Mutating a nanobody against a polymerase beta nucleotidyltransferase domain

Target, from uncultured Candidatus Thioglobus sp.: MRISPEMRQYFKSACQNVEDKAFLFGSRANDSKRGGDIDVFILSNKHYDSDTVRTIRAKFMQKFGWQKLDLINWTFDEKNTFKDLVMDEAIEL

Starting nanobody (VHH): QVQLVETGGGSVQAGDSLTLSCAASERLFGADSVGWYRQVPGKEREPVAALIIVIDSPNYADSVEGRFTISRDNAKNTMYLRMSSLKPEDTAVYYCAAFVDTRGGWDYEYWGQGTQVTVSS

A model of the two together, with the target as the first chain:
Amino acid sequence: MRISPEMRQYFKSACQNVEDKAFLFGSRANDSKRGGDIDVFILSNKHYDSDTVRTIRAKFMQKFGWQKLDLINWTFDEKNTFKDLVMDEAIEL
Amino acid sequence: QVQLVETGGGSVQAGDSLTLSCAASERLFGADSVGWYRQVPGKEREPVAALIIVIDSPNYADSVEGRFTISRDNAKNTMYLRMSSLKPEDTAVYYCAAFVDTRGGWDYEYWGQGTQVTVSS
């Protein structure tokens, strides 16, 4: 896992409810790869409002500098082919 | 599809100022963030300056803070980078970029073709 402890804590604290879980996926989840965008998803019982997700991303950029951040919110039980694919490689933060 | 076009690059001497423009084919400021990267040959692109649209806030790399100013003109669908007190180390190809949320939280990225800035001592 190739993100700073401060970034990890940011995403954990950005979860809106105590049961929510944040995960890193993509190239940053693989220690053998270099560089790449930061890819994160948050699992929750209900979908966040789109403004909530956009604010989490914007405040991340304000704190850690302008950079591309993929931030996705899914519910725990929703069925999604892409979600299934990335769950195999994802690392809980 | 968003097309981004940079203009305003050129050759100047250290201490001079230069202003870059980035015009977009579609609503540039409907993006989540827009800004400028630069690239020196043999190195990765690095962020220079951005507008984080959601919070209406500029963000600058440490190496340019205090010297560069990003701004926008919504009516012209154009953003600007005013570069003051230029140094030879600012020599690079400058690219404008926009990052867009697609409602699923998955970003798209759009890049211009780049404009050369050369700063001589």

The site covered a helical stretch of the target, from Arg54 to Lys63, and the following loop, which holds Trp66, Gln67 and Lys68. The nanobody's CDR2 lay against the helix, residues from all three CDRs and the framework surrounded target Trp66, and CDR3 also reached target Arg57, Lys68 and Asp70.

All structures and binding outcomes here were computed, and none came from an assay. Numbering is sequential along each chain, with no antibody scheme. Each variant was made from the best design so far and compared with it. Mutations were always in the nanobody, and residues belong to it unless identified as the target's.

1. V54N/D107Y was predicted to be very harmful. Val54 had rested against target Arg54 and Ala58, while Asp107 had formed a salt bridge with target Arg57. The variant could not be placed reliably, and either lost hydrophobic contact or lost charge pairing might have been responsible.

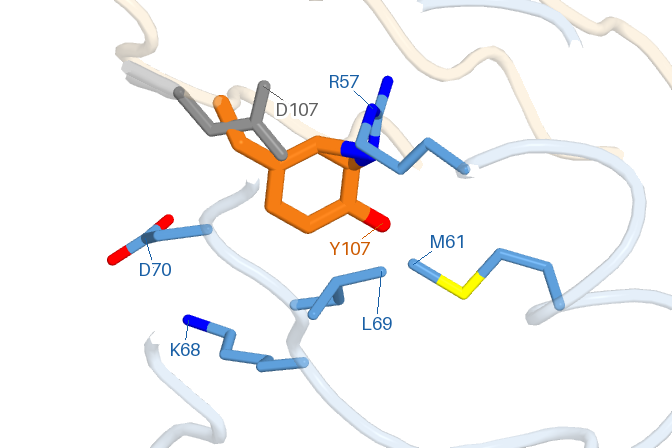
D107Y near target Arg57, Lys68 and Asp70, with the old side chain gray, the new one orange and target residues blue. Throughout, dashed lines are the polar contacts of just the one model drawn; a bond that most other predictions lack is treated as absent in the text.

2. A31Q/F99L was also predicted to do serious harm. Ala31 had made no lasting contact, but Phe99 had lain against target Trp66 and Lys68. Leucine may have covered them less well, though the modelled complex was too uncertain to tell.

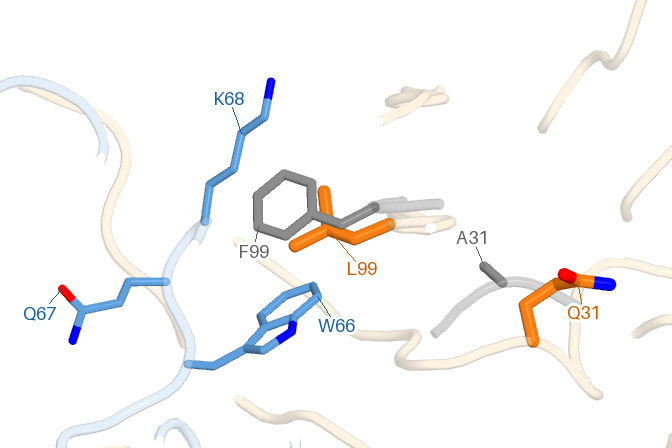
F99L and A31Q with target Trp66, Gln67 and Lys68.

3. For S33Y/G35S, the prediction was severe harm. Ser33 had hydrogen-bonded to target Trp66, and Gly35 had grazed it. No dependable binding mode emerged, perhaps because the larger side chains crowded the tryptophan.

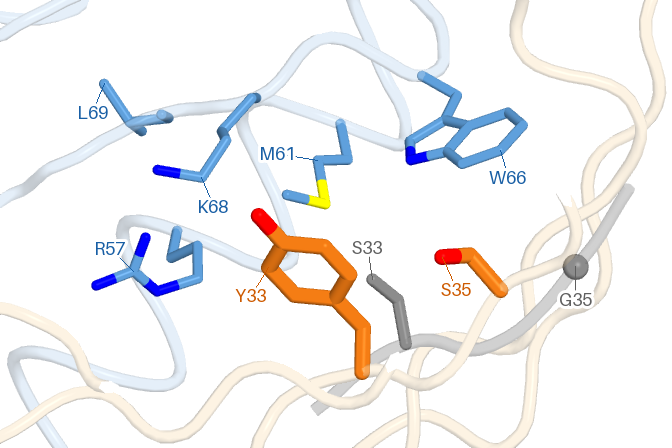
S33Y and G35S with target Arg57, Met61 and Trp66.

4. A50L/I52L came out as very harmful in the prediction. Ala50 had touched target Trp66, and Ile52 had met target Ala58 and Met61. Both positions stayed hydrophobic, yet the placement became unreliable, suggesting that size or branching mattered too.

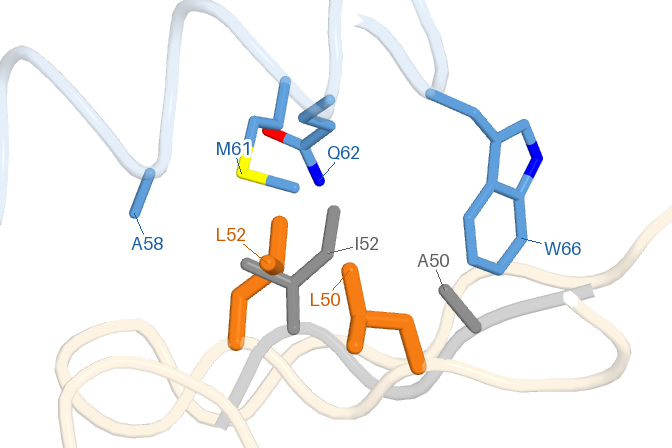
I52L and A50L with target Ala58, Met61 and Trp66.

5. I55S/D101Q/G104M/W106V was predicted to be highly harmful. It removed Ile55 from the target helix, Asp101 from a salt bridge with target Arg57, and Trp106 from target Phe25, Asp70, Ile72 and Phe82. Gly104 had only brushed target Ile72. Without a trustworthy complex, the causes could not be separated.

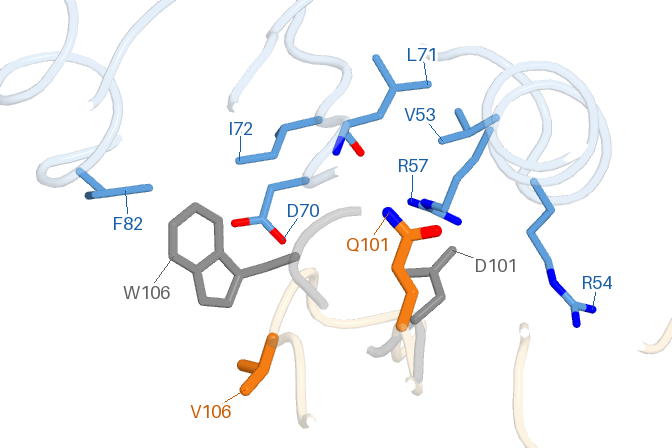
D101Q and W106V, laid onto the earlier design's pose, with target Arg57, Ile72 and Phe82.

6. Great harm was predicted for I52F/D101E/G105D/E109N. Previously, Ile52 had sat on the target helix, Asp101 and the Gly105 backbone had engaged target Arg57, and Glu109 had touched target Lys68. Glutamate preserved the charge at 101, but the variant found no convincing position.

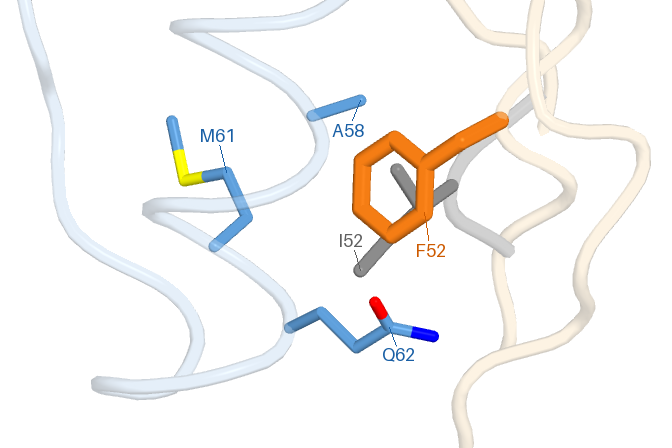
I52F with target Ala58, Met61 and Gln62.

7. I55L/G105E was predicted to be harmful. Ile55 had contacted target Ala58 and Gln62, and Gly105 had made its backbone hydrogen bond to target Arg57. The new arrangement was uncertain, but glycine permits backbone angles that glutamate may have resisted.

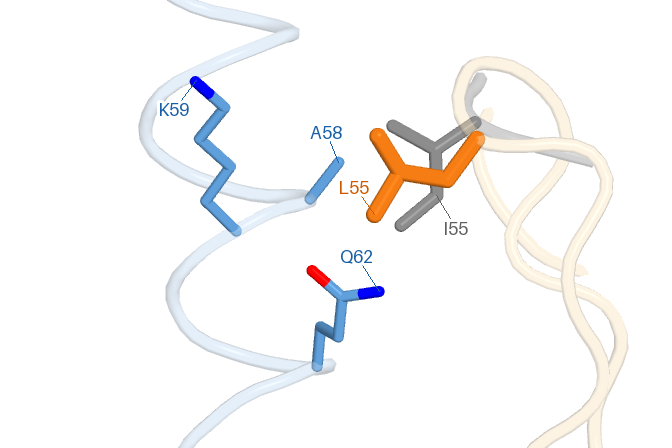
I55L with target Ala58, Lys59 and Gln62.

8. V34M/W106I was predicted to be helpful and became the best design so far. Met34, like the valine, only skimmed target Trp66. Ile106 kept target Asp70 and Ile72 but gave up Phe25 and Phe82. Meanwhile, Asp32 gained a salt bridge with target Arg57, and the Ala31 backbone hydrogen-bonded to target Arg54. The nanobody may have settled better against the helix, though neither mutation was tested alone.

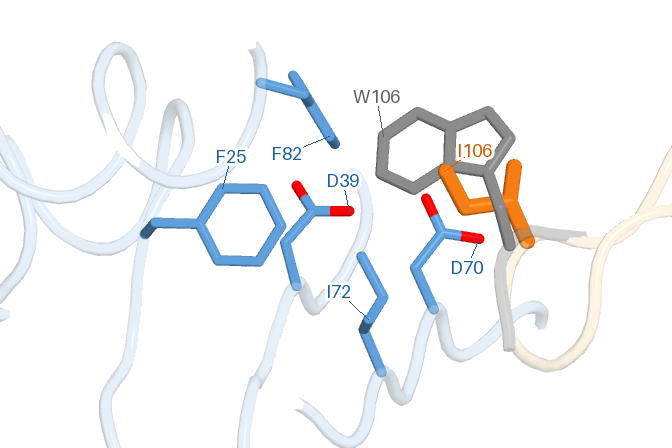
W106I with target Phe25, Asp70, Ile72 and Phe82.

9. S33N/F99E/D107Y/E109W was predicted to help, and all four mutations were carried forward. Glu99 traded phenylalanine's contact with the target loop for a salt bridge to target Arg57 and a hydrogen bond to target Trp66. Trp109 covered target Trp66, Gln67 and Lys68, and replaced a glutamate that had sat near target Asp37, a like charge. Tyr107 lay against target Arg57, which Asp107 had by then hardly touched.

Asn33 kept serine's contact with target Trp66 without the hydrogen bond, and the new Ala31 and Asp32 interactions disappeared. Acidic and aromatic roles had effectively changed places, which might explain why D107Y was tolerated here, although variant 1 had also carried V54N.

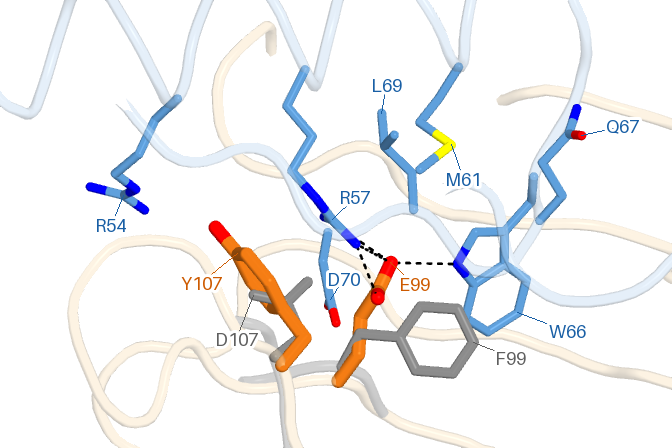
D107Y and F99E with target Arg57, Trp66 and Asp70.

10. Y107F/W109T was predicted to be very harmful. Phe107 retained tyrosine's contact with target Arg57 and its backbone hydrogen bond to target Asp70. Thr109, however, only grazed target Lys68, so losing the tryptophan's broad cover of the loop seemed the likelier cause.

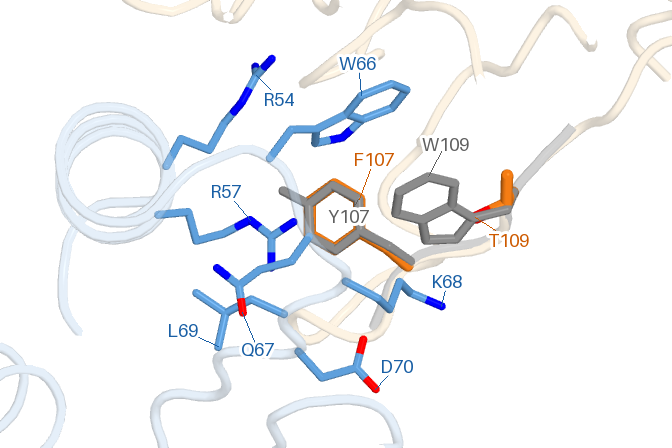
Y107F and W109T with target Arg57, Trp66 and Lys68.

11. With I55S/E99M, the predicted harm was large. Serine offered less hydrophobic surface to the target helix, and methionine could not replace Glu99's salt bridge to target Arg57. No reliable complex remained to show which mattered more.

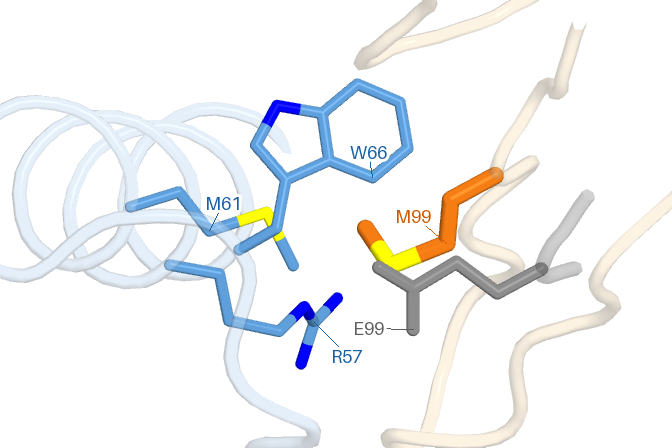
E99M with target Arg57, Met61 and Trp66.

12. N33F/G104R/G105Y/W109Y was predicted to be severely harmful. Asn33 and Trp109 had flanked target Trp66, Gly104 had lain at the interface's edge, and Gly105 had shared a backbone hydrogen bond with target Leu71. The variant could not be positioned with confidence, possibly because of the added bulk at 33, 104 and 105.

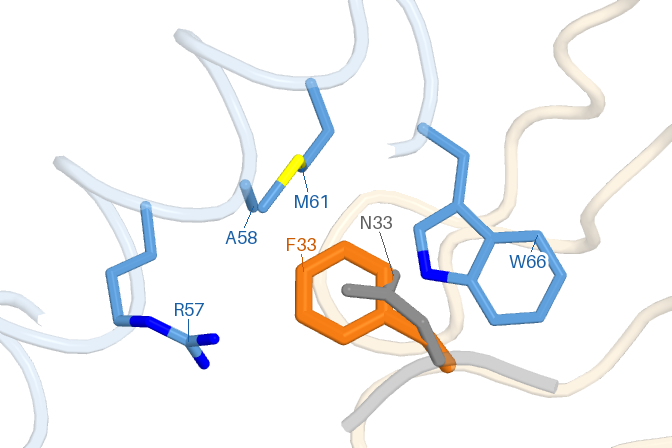
N33F with target Arg57, Met61 and Trp66.

13. G35S/A50T proved very harmful in the prediction. Both original residues had bordered target Trp66, and even these modest enlargements left the binding mode unresolved. Together with variants 3 and 4, this suggested little spare room around that ring.

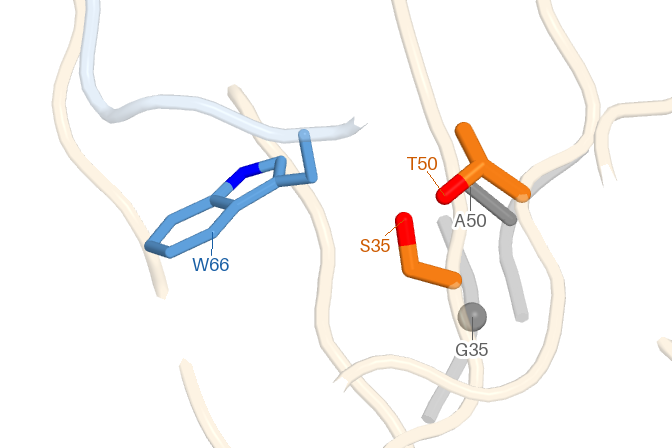
A50T and G35S with target Trp66.

14. I52F/G105H was predicted to do harm. Phe52 kept isoleucine's helix contacts and added target Trp66. His105 met target Ser50, Val53 and Arg54 instead of bonding to target Leu71, while Val54 lost target Ala58 and Ile106 lost target Asp70. The new contacts apparently did not compensate for this rearrangement.

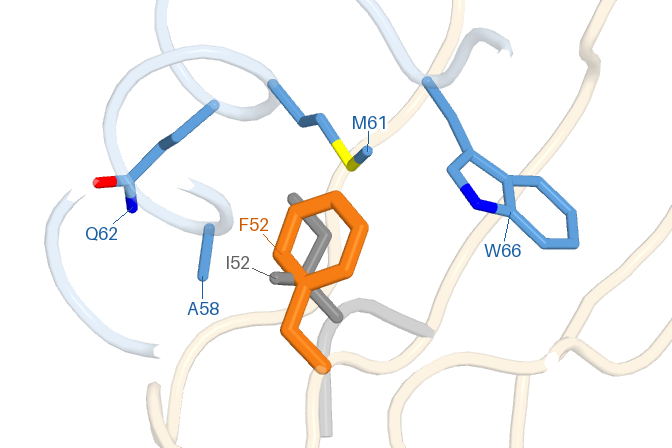
I52F with target Ala58, Met61, Gln62 and Trp66.

15. Substantial harm was predicted for I52Y/E99I/I106M/Y107S. It altered Ile52 on the target helix and Ile106 beside target Ile72, and removed both Glu99's charge and Tyr107's ring from target Arg57. Leaving that arginine poorly partnered was a plausible cause, but the modelled placement was too doubtful to confirm it.

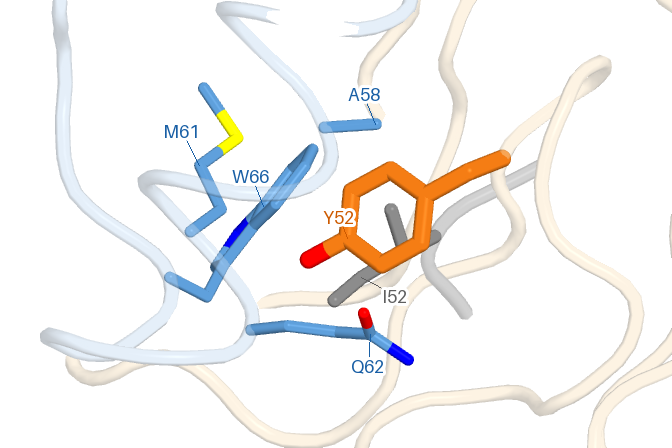
I52Y with target Ala58, Met61, Gln62 and Trp66.

16. S57I/W109G was predicted to be very harmful. Ile57, like the serine, scarcely reached target Gln62, whereas Gly109 lost all of the tryptophan's steady contacts. As in variant 10, Asp32 regained its salt bridge with target Arg57, apparently too little to offset uncovering the loop.

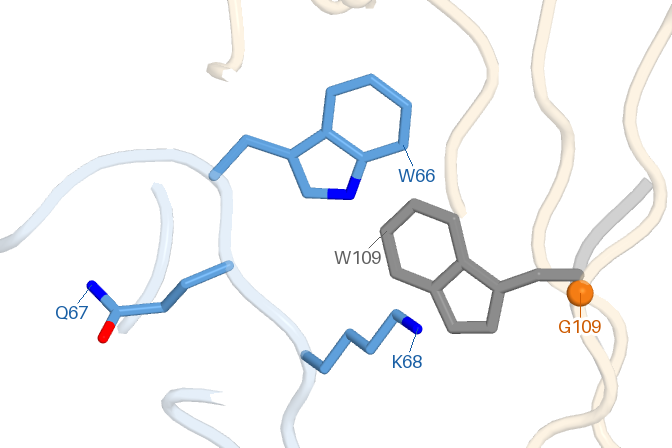
W109G with target Trp66, Gln67 and Lys68.

17. M34V/V54F/I55L/W109Y was predicted to be harmful. Phe54 added contacts with target Asp51 and Thr55, Leu55 added target Lys59, and position 34 still only brushed target Trp66. Tyr109 held target Trp66 and Lys68 but lost Gln67. The smaller ring may have cost something, but the contacts did not clearly explain the result.

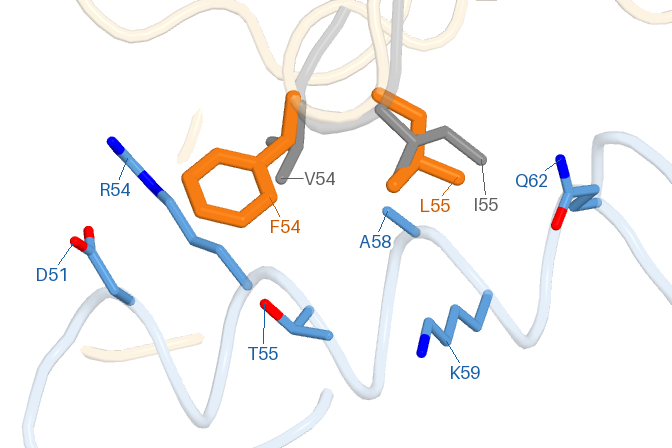
V54F and I55L with target Asp51, Thr55, Ala58 and Lys59.

18. P58T/D101L was predicted to be helpful and was kept. Neither Pro58 nor, by this stage, Asp101 had made steady contact. Leu101 lay against target Arg54, whose long side chain offers nonpolar surface, and Thr58 lightly touched target Gln62. Ser57 gained a hydrogen bond to that glutamine and Ile55 reached target Lys59, while Gly105 and Ile106 lost contacts with target residues 70 to 72. A closer fit along the helix may have outweighed those losses.

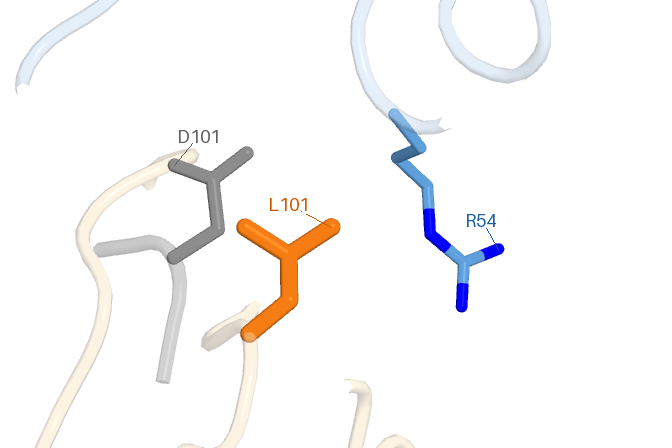
D101L with target Arg54.

Variant 18 was the best overall, with predicted binding far better than the start's and a confidently modelled interface. It carried S33N/V34M/P58T/F99E/D101L/W106I/D107Y/E109W.

Final nanobody: QVQLVETGGGSVQAGDSLTLSCAASERLFGADNMGWYRQVPGKEREPVAALIIVIDSTNYADSVEGRFTISRDNAKNTMYLRMSSLKPEDTAVYYCAAEVLTRGGIYYWYWGQGTQVTVSS

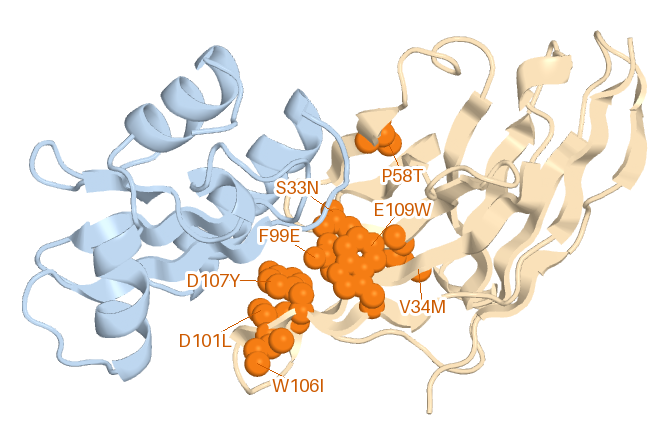
The whole final complex, with the target pale blue, the nanobody pale orange and side chains differing from the start as orange spheres.

The predictions favored a binder that enclosed target Trp66 and followed the adjacent helix, although every variant combined mutations, so individual preferences remain inferences. Around that tryptophan, they favored a large aromatic at 109, supported by Tyr37, Pro47 and Ala97, with small residues at 33, 35 and 50. Target Arg57 was best served by an acid at 99 and an aromatic at 107, and target Arg54 by Asp32 and a hydrophobic Leu101. Along the helix, the preference was for the branched aliphatics Ile52, Val54 and Ile55, with polar Ser57 and Asn59 hydrogen-bonding to target Gln62.

The predictions argued against shrinking Trp109, crowding target Trp66, removing Glu99's charge, putting aromatics at 52 or 54, and replacing Gly105. A large ring at 106 appeared dispensable, and extra contacts alone did not signal better predicted binding.